# Holding an Aromatic, Acidic Surface with Three Helices

What does a small protein need in order to hold a surface where bulky aromatic side chains sit beside acidic ones? The aromatic groups favor nonpolar or aromatic partners, while the acids favor positive charge or hydrogen bonds, and a binder has to satisfy both at once. The target here is DNA polymerase III subunit chi from Methylococcales, and the binder is a 68-residue minibinder. Nobody has measured binding here: the structures and the effects of the edits alike come from a structure prediction model.

Target sequence: MTRVDFYVLPTSTLHERRVLACKLTEKAWRQGVNVYIHTSSGTETDIMNNLLWTFRQGSFIPHEKSSAPLADREDMVVLIGHGNPPESFRDLVINLSSDKPPLFEEFQRVAELVDEDESVRTEGRKRYQAYKHQGCQLETHKLDENQR

Starting binder sequence: MKTLAEIVDELEGEYRFSRRPRRNERILAFLQAAQRAAERAYGRPLTPADFDELWAILRPIVRRNIPR

This is the structural model for those sequences.
Amino acid sequence: MTRVDFYVLPTSTLHERRVLACKLTEKAWRQGVNVYIHTSSGTETDIMNNLLWTFRQGSFIPHEKSSAPLADREDMVVLIGHGNPPESFRDLVINLSSDKPPLFEEFQRVAELVDEDESVRTEGRKRYQAYKHQGCQLETHKLDENQR
Amino acid sequence: MKTLAEIVDELEGEYRFSRRPRRNERILAFLQAAQRAAERAYGRPLTPADFDELWAILRPIVRRNIPR
Repeated sequence: MTRVDFYVLPTSTLHERRVLACKLTEKAWRQGVNVYIHTSSGTETDIMNNLLWTFRQGSFIPHEKSSAPLADREDMVVLIGHGNPPESFRDLVINLSSDKPPLFEEFQRVAELVDEDESVRTEGRKRYQAYKHQGCQLETHKLDENQR
Repeated sequence: MKTLAEIVDELEGEYRFSRRPRRNERILAFLQAAQRAAERAYGRPLTPADFDELWAILRPIVRRNIPR
């Protein structure tokens, strides 16, 4: 049964959602989790590929784009893509797109990243209702950035 | 309200992290050492392109040293 966690940022910038994705990825990967980051396009995949190298000094989390050769897409790397994840990636998908991730029902967990941008909020609410209708276990986490 | 740090800590506590955490920590330590050596040689921080190139060199080394 897939669990869906919605992380709600108090901001409205795509950069902060991308950075949150990197932070969640680093934590999960360091704990041995196979992480797939789902983006909306090849351009967004390239942006995330570059950002994951540099979002935090010394992070150096190994990762590949899903377009990489099959041998390079082993479970020791984080994978970033905008299509179907390989079969070995079923632990965690982090969603940066407006659609439900492909094959999300096969994952143990989905991390949904939303913020205060009107379009992101609207599409996020649609996905929340779709997950609820499908019987997924849902939880919402509101972020309190920098106020403590 | 929660900080980003609190959200990340809760994520760790909620996941069942049974797969290969010791492997991934060893990989990370090696990669970080390689980054430091490269930055010393270049005299500057690595760019994303530098990371892509360095990872391509390091990937086969990491792969052949992964425990089965």

How does the starting design meet this surface? The binder's second and third helices do most of the work. Its Leu31, Phe51, Leu54 and Leu58 gather around the target's Phe60, and its Trp55 reaches the target's Trp53, Pro62, Met76 and Val77. Binder arginines answer the acids: Arg20 and Arg23 pair with the target's Asp75, and Arg59 with Glu64 and Asp72.

Each mutant below is made from the parent, meaning the best design so far, and replaces it only if its predicted binding is stronger.

## The third helix beside Asn50, Trp53 and Phe60

What does a polar side chain do at the start of the third helix, where the binder's Pro48 touches the target's Asn50 and Thr54? The edit is P48Q.

It is predicted to be strongly damaging, so the parent stays. Gln48 still touches Asn50 but loses Thr54. The pose shifts: the binder's Leu28 gains Phe60 and Ile61, while its Pro21 leaves Gln31. One inference is that flexible, polar glutamine replaces proline's rigid, nonpolar surface poorly here.

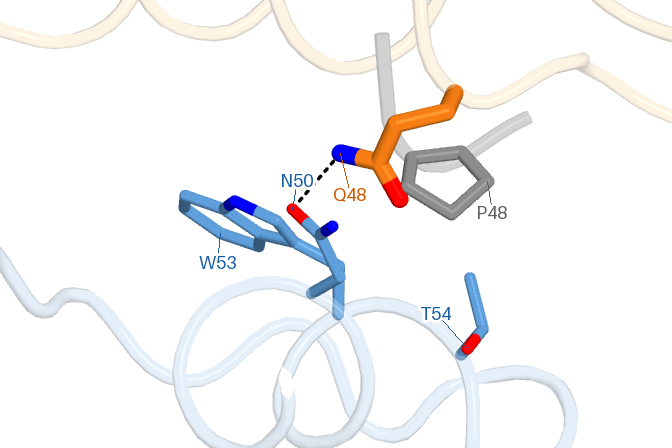
Close-up of P48Q, with the old side chain in gray, the new one in orange and the target's Asn50, Trp53 and Thr54 in blue. Dashes in these pictures mark polar contacts in a single prediction; some don't hold up in repeat predictions, and the text doesn't count them.

Can the nonpolar side chains around the target's Phe60 be reshaped? This mutant joins L31I on the second helix to F51L on the third. In the parent, Leu31 touches Phe60 and Pro62, and Phe51 touches Trp53, Thr54 and Phe60.

Predicted binding is far weaker, and the model settles on no reliable pose, so the new contacts can't be read. The loss may reflect the missing aromatic ring at position 51, but with two edits made together neither can be singled out.

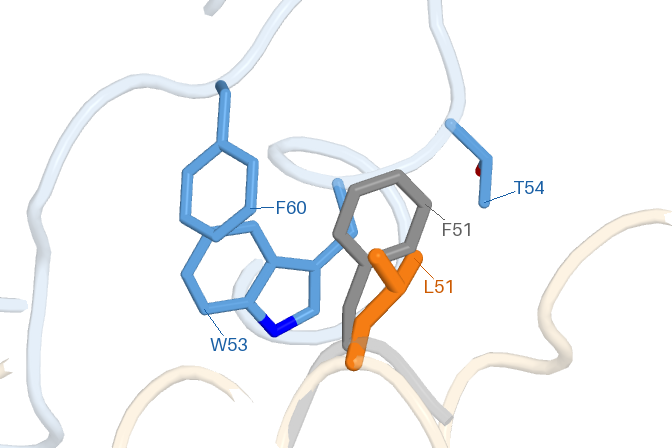
Close-up of F51L beside the target's Trp53, Thr54 and Phe60.

## The tail and the middle of the third helix

Does a longer, more flexible side chain help near the binder's C-terminal end? Ile66, in the closing loop, makes only a marginal contact with the target's Met76, and the edit is I66M.

The model returns a large predicted loss. Met66 finds no lasting contact, the pose shifts, and two distant contacts vanish: Pro21 with Gln31, and the salt bridge from Arg23 to Asp75. The lost salt bridge may contribute, but the contacts don't show why so small an edit disturbs it.

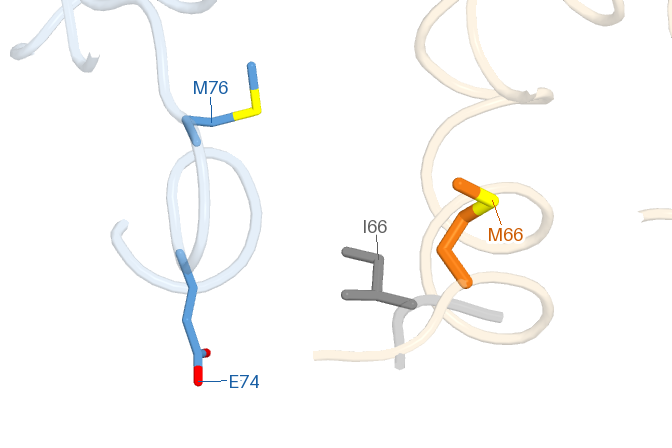
Close-up of I66M near the target's Glu74 and Met76.

What if an acid facing the target's Trp53 becomes an aromatic? The binder's Asp52 hydrogen-bonds to Trp53, and the edit is D52Y.

This mutant is predicted to bind far more weakly, even though Tyr52 gains hydrogen bonds to Asn49 and Asn50 and lies against Trp53. In the shifted pose, Arg59 pairs with Asp75, but Arg23 loses both that aspartate and Met76, and Pro21 loses Gln31. More local contacts evidently don't compensate. The loss of negative charge at position 52 is one possible reason.

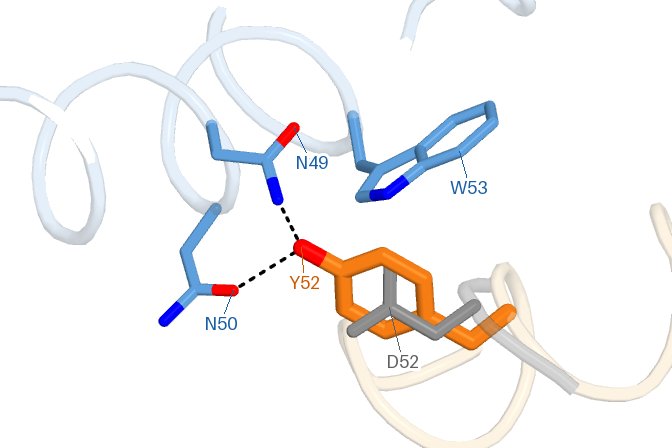
Close-up of D52Y with the target's Asn49, Asn50 and Trp53.

## The second helix and the loop before it

Is there room for a larger side chain where the binder's Leu28 lies against the target's Trp29 and Arg30? The edit is L28F.

It is predicted to be severely damaging. Phe28 keeps both neighbors, yet contacts elsewhere give way: Pro21 leaves Gln31, and Arg23 loses Asp75 and Met76. A new hydrogen bond from Arg63 to the backbone of Glu74 doesn't make up for this. Phenylalanine's extra bulk may crowd the site, though that is only an inference.

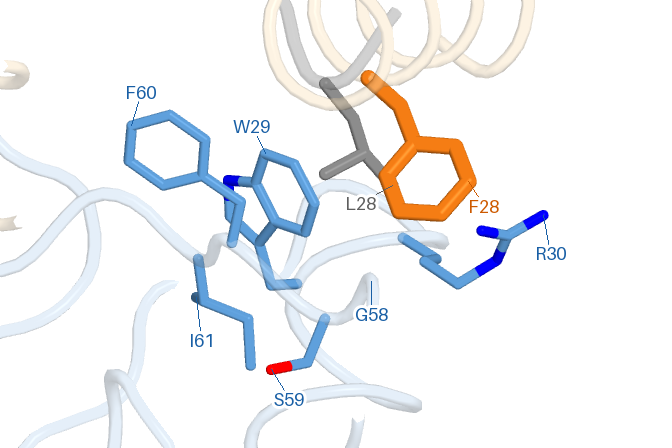
Close-up of L28F among the target's Trp29, Arg30, Gly58, Ser59, Phe60 and Ile61.

What about a loop position that doesn't lean on the target at all? Arg19 has no lasting target contact in the parent, and the edit is R19F.

The swap is tolerated, with predicted binding about level, and the parent stays. Phe19 makes no lasting contact either, which fits the absence of any clear effect. An exposed aromatic is not useful merely for being aromatic; it needs a partner.

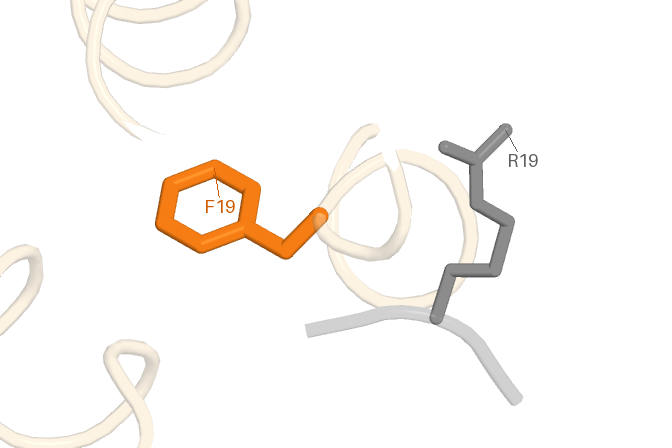
Close-up of R19F, with the old binder laid onto the new pose and no target residue close enough to be drawn.

Can the binder's Leu31 give way to a more flexible nonpolar side chain? This mutant carries L31M together with L4D, on the first helix, where Leu4 has no lasting target contact.

The pair is predicted to be neutral. Met31 keeps both Phe60 and Pro62, Asp4 touches nothing on the target, and Leu28 additionally reaches Ile61. Methionine is nonpolar and close to leucine in size, which may be why the contacts survive. The parent is unchanged.

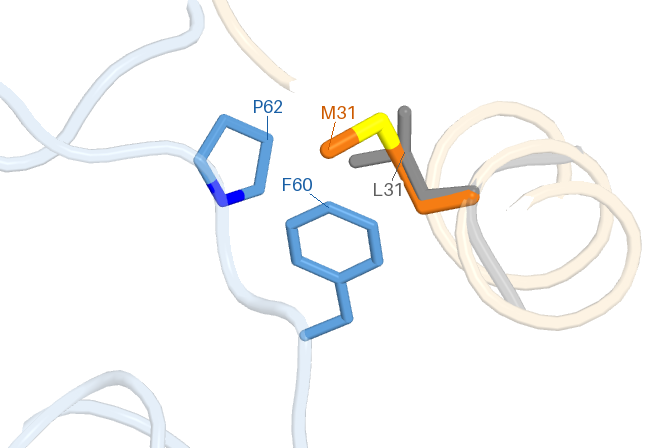
Close-up of L31M against the target's Phe60 and Pro62.

## The third helix again, and the first

How does a purely nonpolar side chain fare at position 52, where the parent's Asp52 hydrogen-bonds to the target's Trp53? The edit is D52L.

Predicted binding drops sharply. Leu52 lies against Trp53 but cannot hydrogen-bond through its side chain. The pose shifts much as it does with tyrosine: Arg23 loses Asp75 and Met76, while Arg59 gains Asp75. Both failed replacements remove the negative charge, which may be what they have in common.

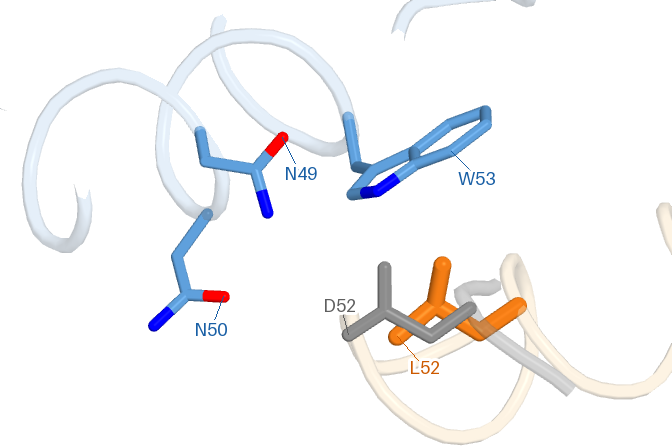
Close-up of D52L with the target's Asn49, Asn50 and Trp53.

What does Phe51 contribute when it is changed alone? The edit is F51I, which swaps the aromatic ring touching Trp53, Thr54 and Phe60 for a smaller, branched side chain.

The result is a large predicted loss, again without a reliable pose. No second edit clouds the reading this time. Isoleucine is nonpolar too, so greasiness alone doesn't seem to be enough; the ring's size or aromatic character is the likelier need.

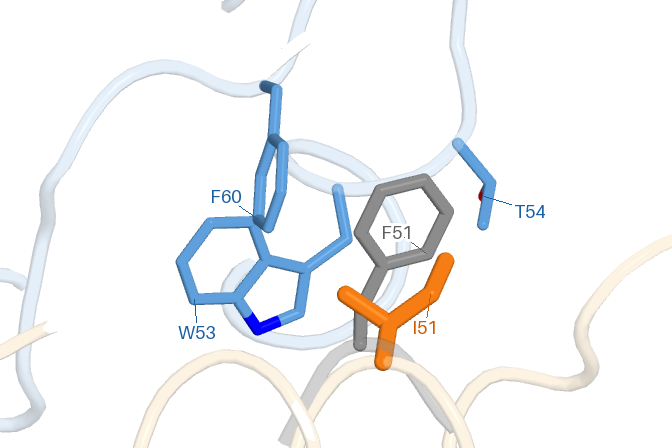
Close-up of F51I beside the target's Trp53, Thr54 and Phe60.

Can the first helix join the interface while position 52 keeps its charge? This mutant combines E12F, at a position without lasting target contact, with D52E.

The combination is predicted to be advantageous, and both edits enter the parent. Phe12 touches the target's Lys27, Ala28, Gln31 and Leu92. Glu52 hydrogen-bonds to Asn49 as well as Trp53. Elsewhere, Leu4 reaches Leu20, Arg19 reaches Gly32, and the backbone of Leu11 hydrogen-bonds to Arg109. The new nonpolar contact and the longer acid may both help, but the trial doesn't separate them.

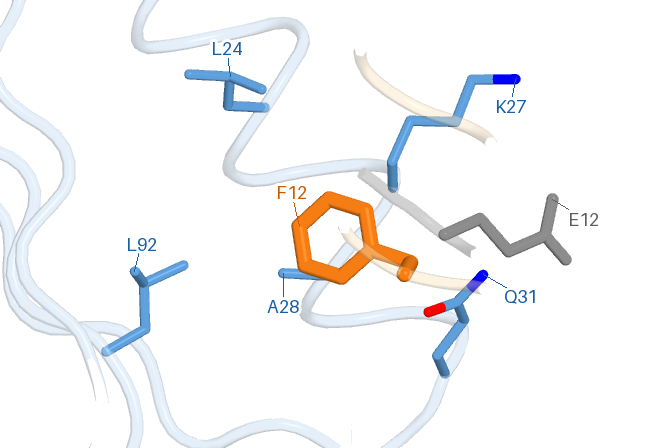
Close-up of E12F with the target's Leu24, Lys27, Ala28, Gln31 and Leu92.

## The second helix along Trp29 and Phe60

How much does the binder's Ile27, set against the target's Trp29 and Met76, depend on its full length? The edit is I27V.

It is tolerated: predicted binding is about the same, so the parent keeps Ile27. Val27 holds Trp29 but loses Met76. Arg63 gives up Asp72 and the Leu11 backbone loses its hydrogen bond to Arg109, while Arg68 gains a salt bridge with Asp75. Valine is only slightly smaller and still nonpolar, which may explain the small effect.

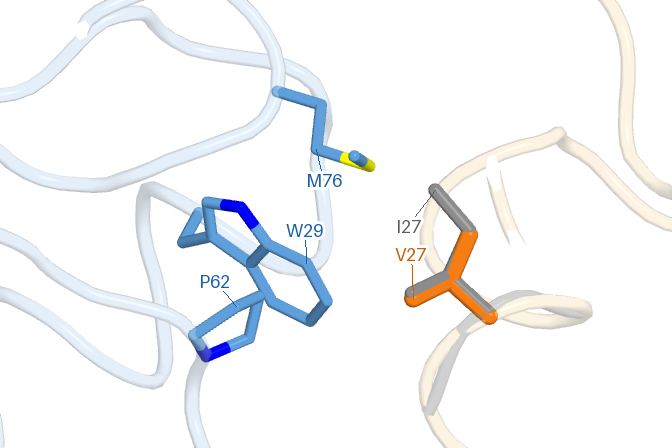
Close-up of I27V near the target's Trp29, Pro62 and Met76.

What happens if position 31, beside the target's Phe60 and Pro62, turns polar? The edit is L31N.

Predicted binding is stronger, and Asn31 joins Phe12 and Glu52 in the parent. Asn31 keeps Phe60 but gives up Pro62. As the pose shifts, Arg22 hydrogen-bonds to the backbone of Gln31 and lies against that residue, and Asn24 reaches Arg30. The first helix loses its contacts through Leu4, Val8 and Leu11. A small polar side chain may be sufficient beside Phe60, but the contacts don't fully explain the gain.

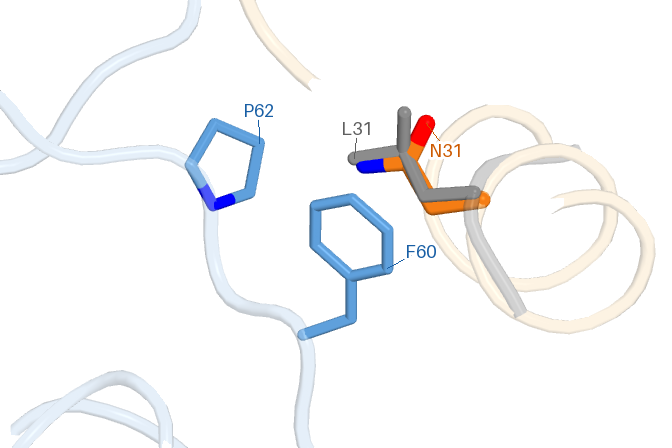
Close-up of L31N beside the target's Phe60 and Pro62.

Does leucine suit position 31 now that its surroundings have changed? This mutant carries N31L together with P21A, in a loop position that no longer has a lasting target contact.

The pair is predicted to be damaging, to a moderate degree. Leu31 regains Pro62 and Trp55 hydrogen-bonds to Glu64, but Arg23 loses Met76. Ala21 touches nothing. The result agrees with asparagine being preferred at position 31, though P21A may also play a part.

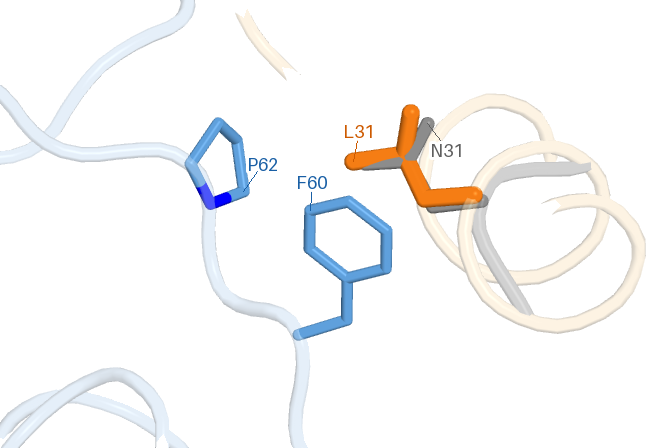
Close-up of N31L beside the target's Phe60 and Pro62.

What does the binder's Asn24 add beyond its contact with Trp29 and Arg30? The edit is N24V, which takes away a side chain that hydrogen-bonds to the backbone of Trp29.

A clear predicted loss follows. Val24 still touches both residues, but the hydrogen bond is gone. Arg22 also loses Gln31, and Arg23 loses Asp75. New contacts, Trp55 with Phe60 and Arg63 with Asp75, don't compensate. The nonpolar replacement cannot make the lost hydrogen bond, a plausible part of the cause.

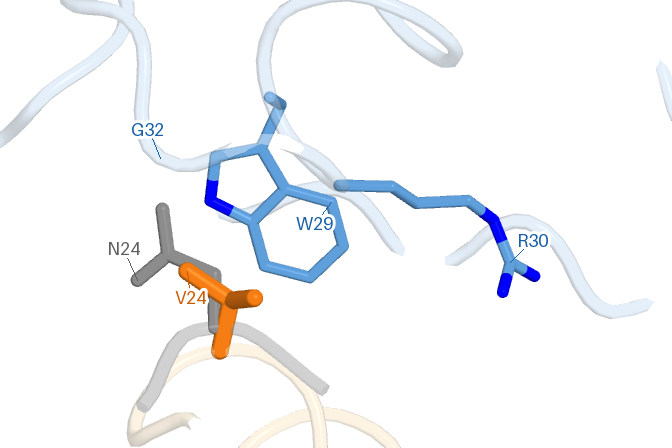
Close-up of N24V with the target's Trp29, Arg30 and Gly32.

## Around Phe60 and its neighboring loop

Can a flexible side chain replace Phe51 if a new aromatic is supplied nearby? This mutant joins F51M to L58Y, both on the third helix and both at positions that touch Phe60.

The pair is predicted to be highly damaging, with no reliable pose to inspect. Methionine lacks the ring, as leucine and isoleucine do at the same position. How much L58Y contributes remains unknown.

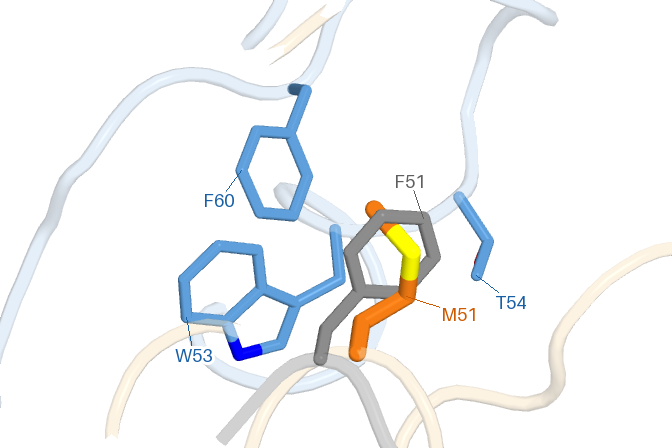
Close-up of F51M beside the target's Trp53, Thr54 and Phe60.

Would more aromatic bulk strengthen the nonpolar contacts? This mutant combines I27Y, facing Trp29 and Met76, with L54F, facing Phe60.

Predicted binding is far weaker, and the model again offers no dependable pose. Both replacements are larger than what they replace, so crowding is a reasonable inference, but blame can't be divided between them.

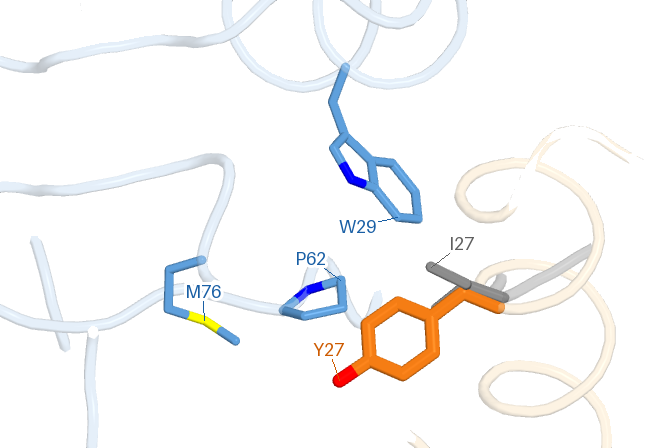
Close-up of I27Y near the target's Trp29, Pro62 and Met76.

Can an aromatic contact stand in for a hydrogen bond at position 32? The binder's Gln32 bonds to the backbone of the target's Gly58, and the edit is Q32F.

Predicted binding is essentially unchanged, so the parent keeps Gln32. Phe32 loses the hydrogen bond but touches Gly58, Ser59 and Phe60, and Trp55 also reaches Phe60. The new nonpolar contacts may offset the lost bond.

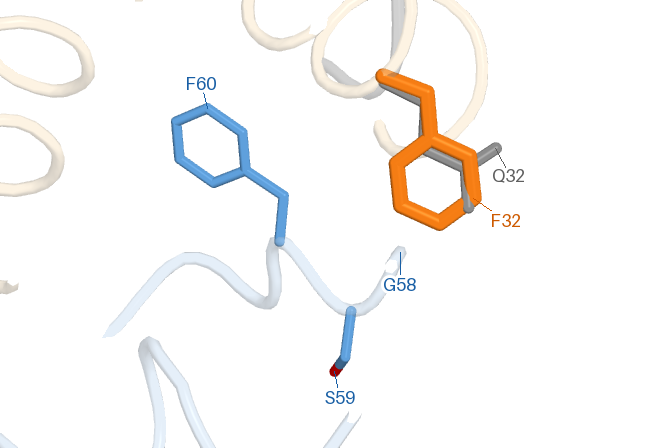
Close-up of Q32F with the target's Gly58, Ser59 and Phe60.

## The whole interface

Which design comes out best? It is the parent carrying E12F, D52E and L31N, with a large predicted gain over the starting design.

Final binder sequence: MKTLAEIVDELFGEYRFSRRPRRNERILAFNQAAQRAAERAYGRPLTPADFEELWAILRPIVRRNIPR

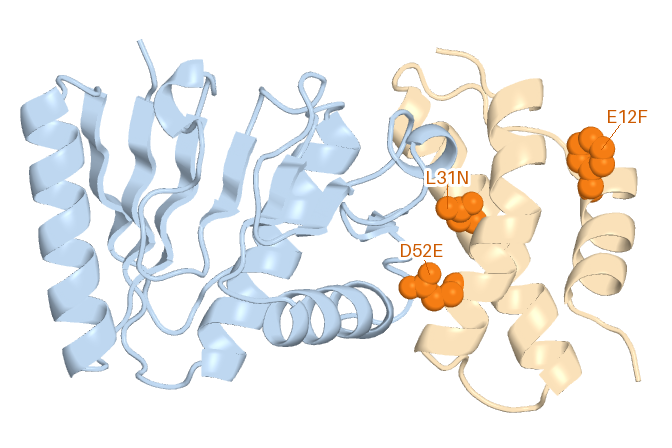
The whole final complex, with the target in pale blue, the binder in pale orange and the side chains that differ from the start as orange spheres.

## What this target wants from a binder

Where should a designer spend the most care? The predictions favor phenylalanine at position 51, against the target's Trp53, Thr54 and Phe60. Isoleucine alone is badly damaging there, and the mutants with leucine or methionine, each paired with another edit, fare no better.

Which positions want polarity or charge? Position 52 appears to favor an acid near Asn49 and Trp53: tyrosine and leucine both fail, while glutamate appears in an improved mutant alongside E12F. Asparagine is favored at position 24, where it bonds to the backbone of Trp29, and at position 31, beside Phe60. Arginines at 23, 59 and 63 face the acidic and Met76 region in the final model, but none is tested directly.

Where does a modest nonpolar side chain serve best? Leucine is favored over phenylalanine at 28, and proline over glutamine at 48. Position 27 accepts isoleucine or valine, while tyrosine there is suspect, having been tried only with L54F. Isoleucine is preferred to methionine at 66, for reasons the contacts leave unclear. Position 32 accepts glutamine or phenylalanine, and position 19 tolerates change.

What is best avoided? The predictions warn against removing the ring at 51, removing the acid at 52, and adding bulk at 28. They also caution against counting contacts: several mutants gain new ones and are still predicted to bind less well.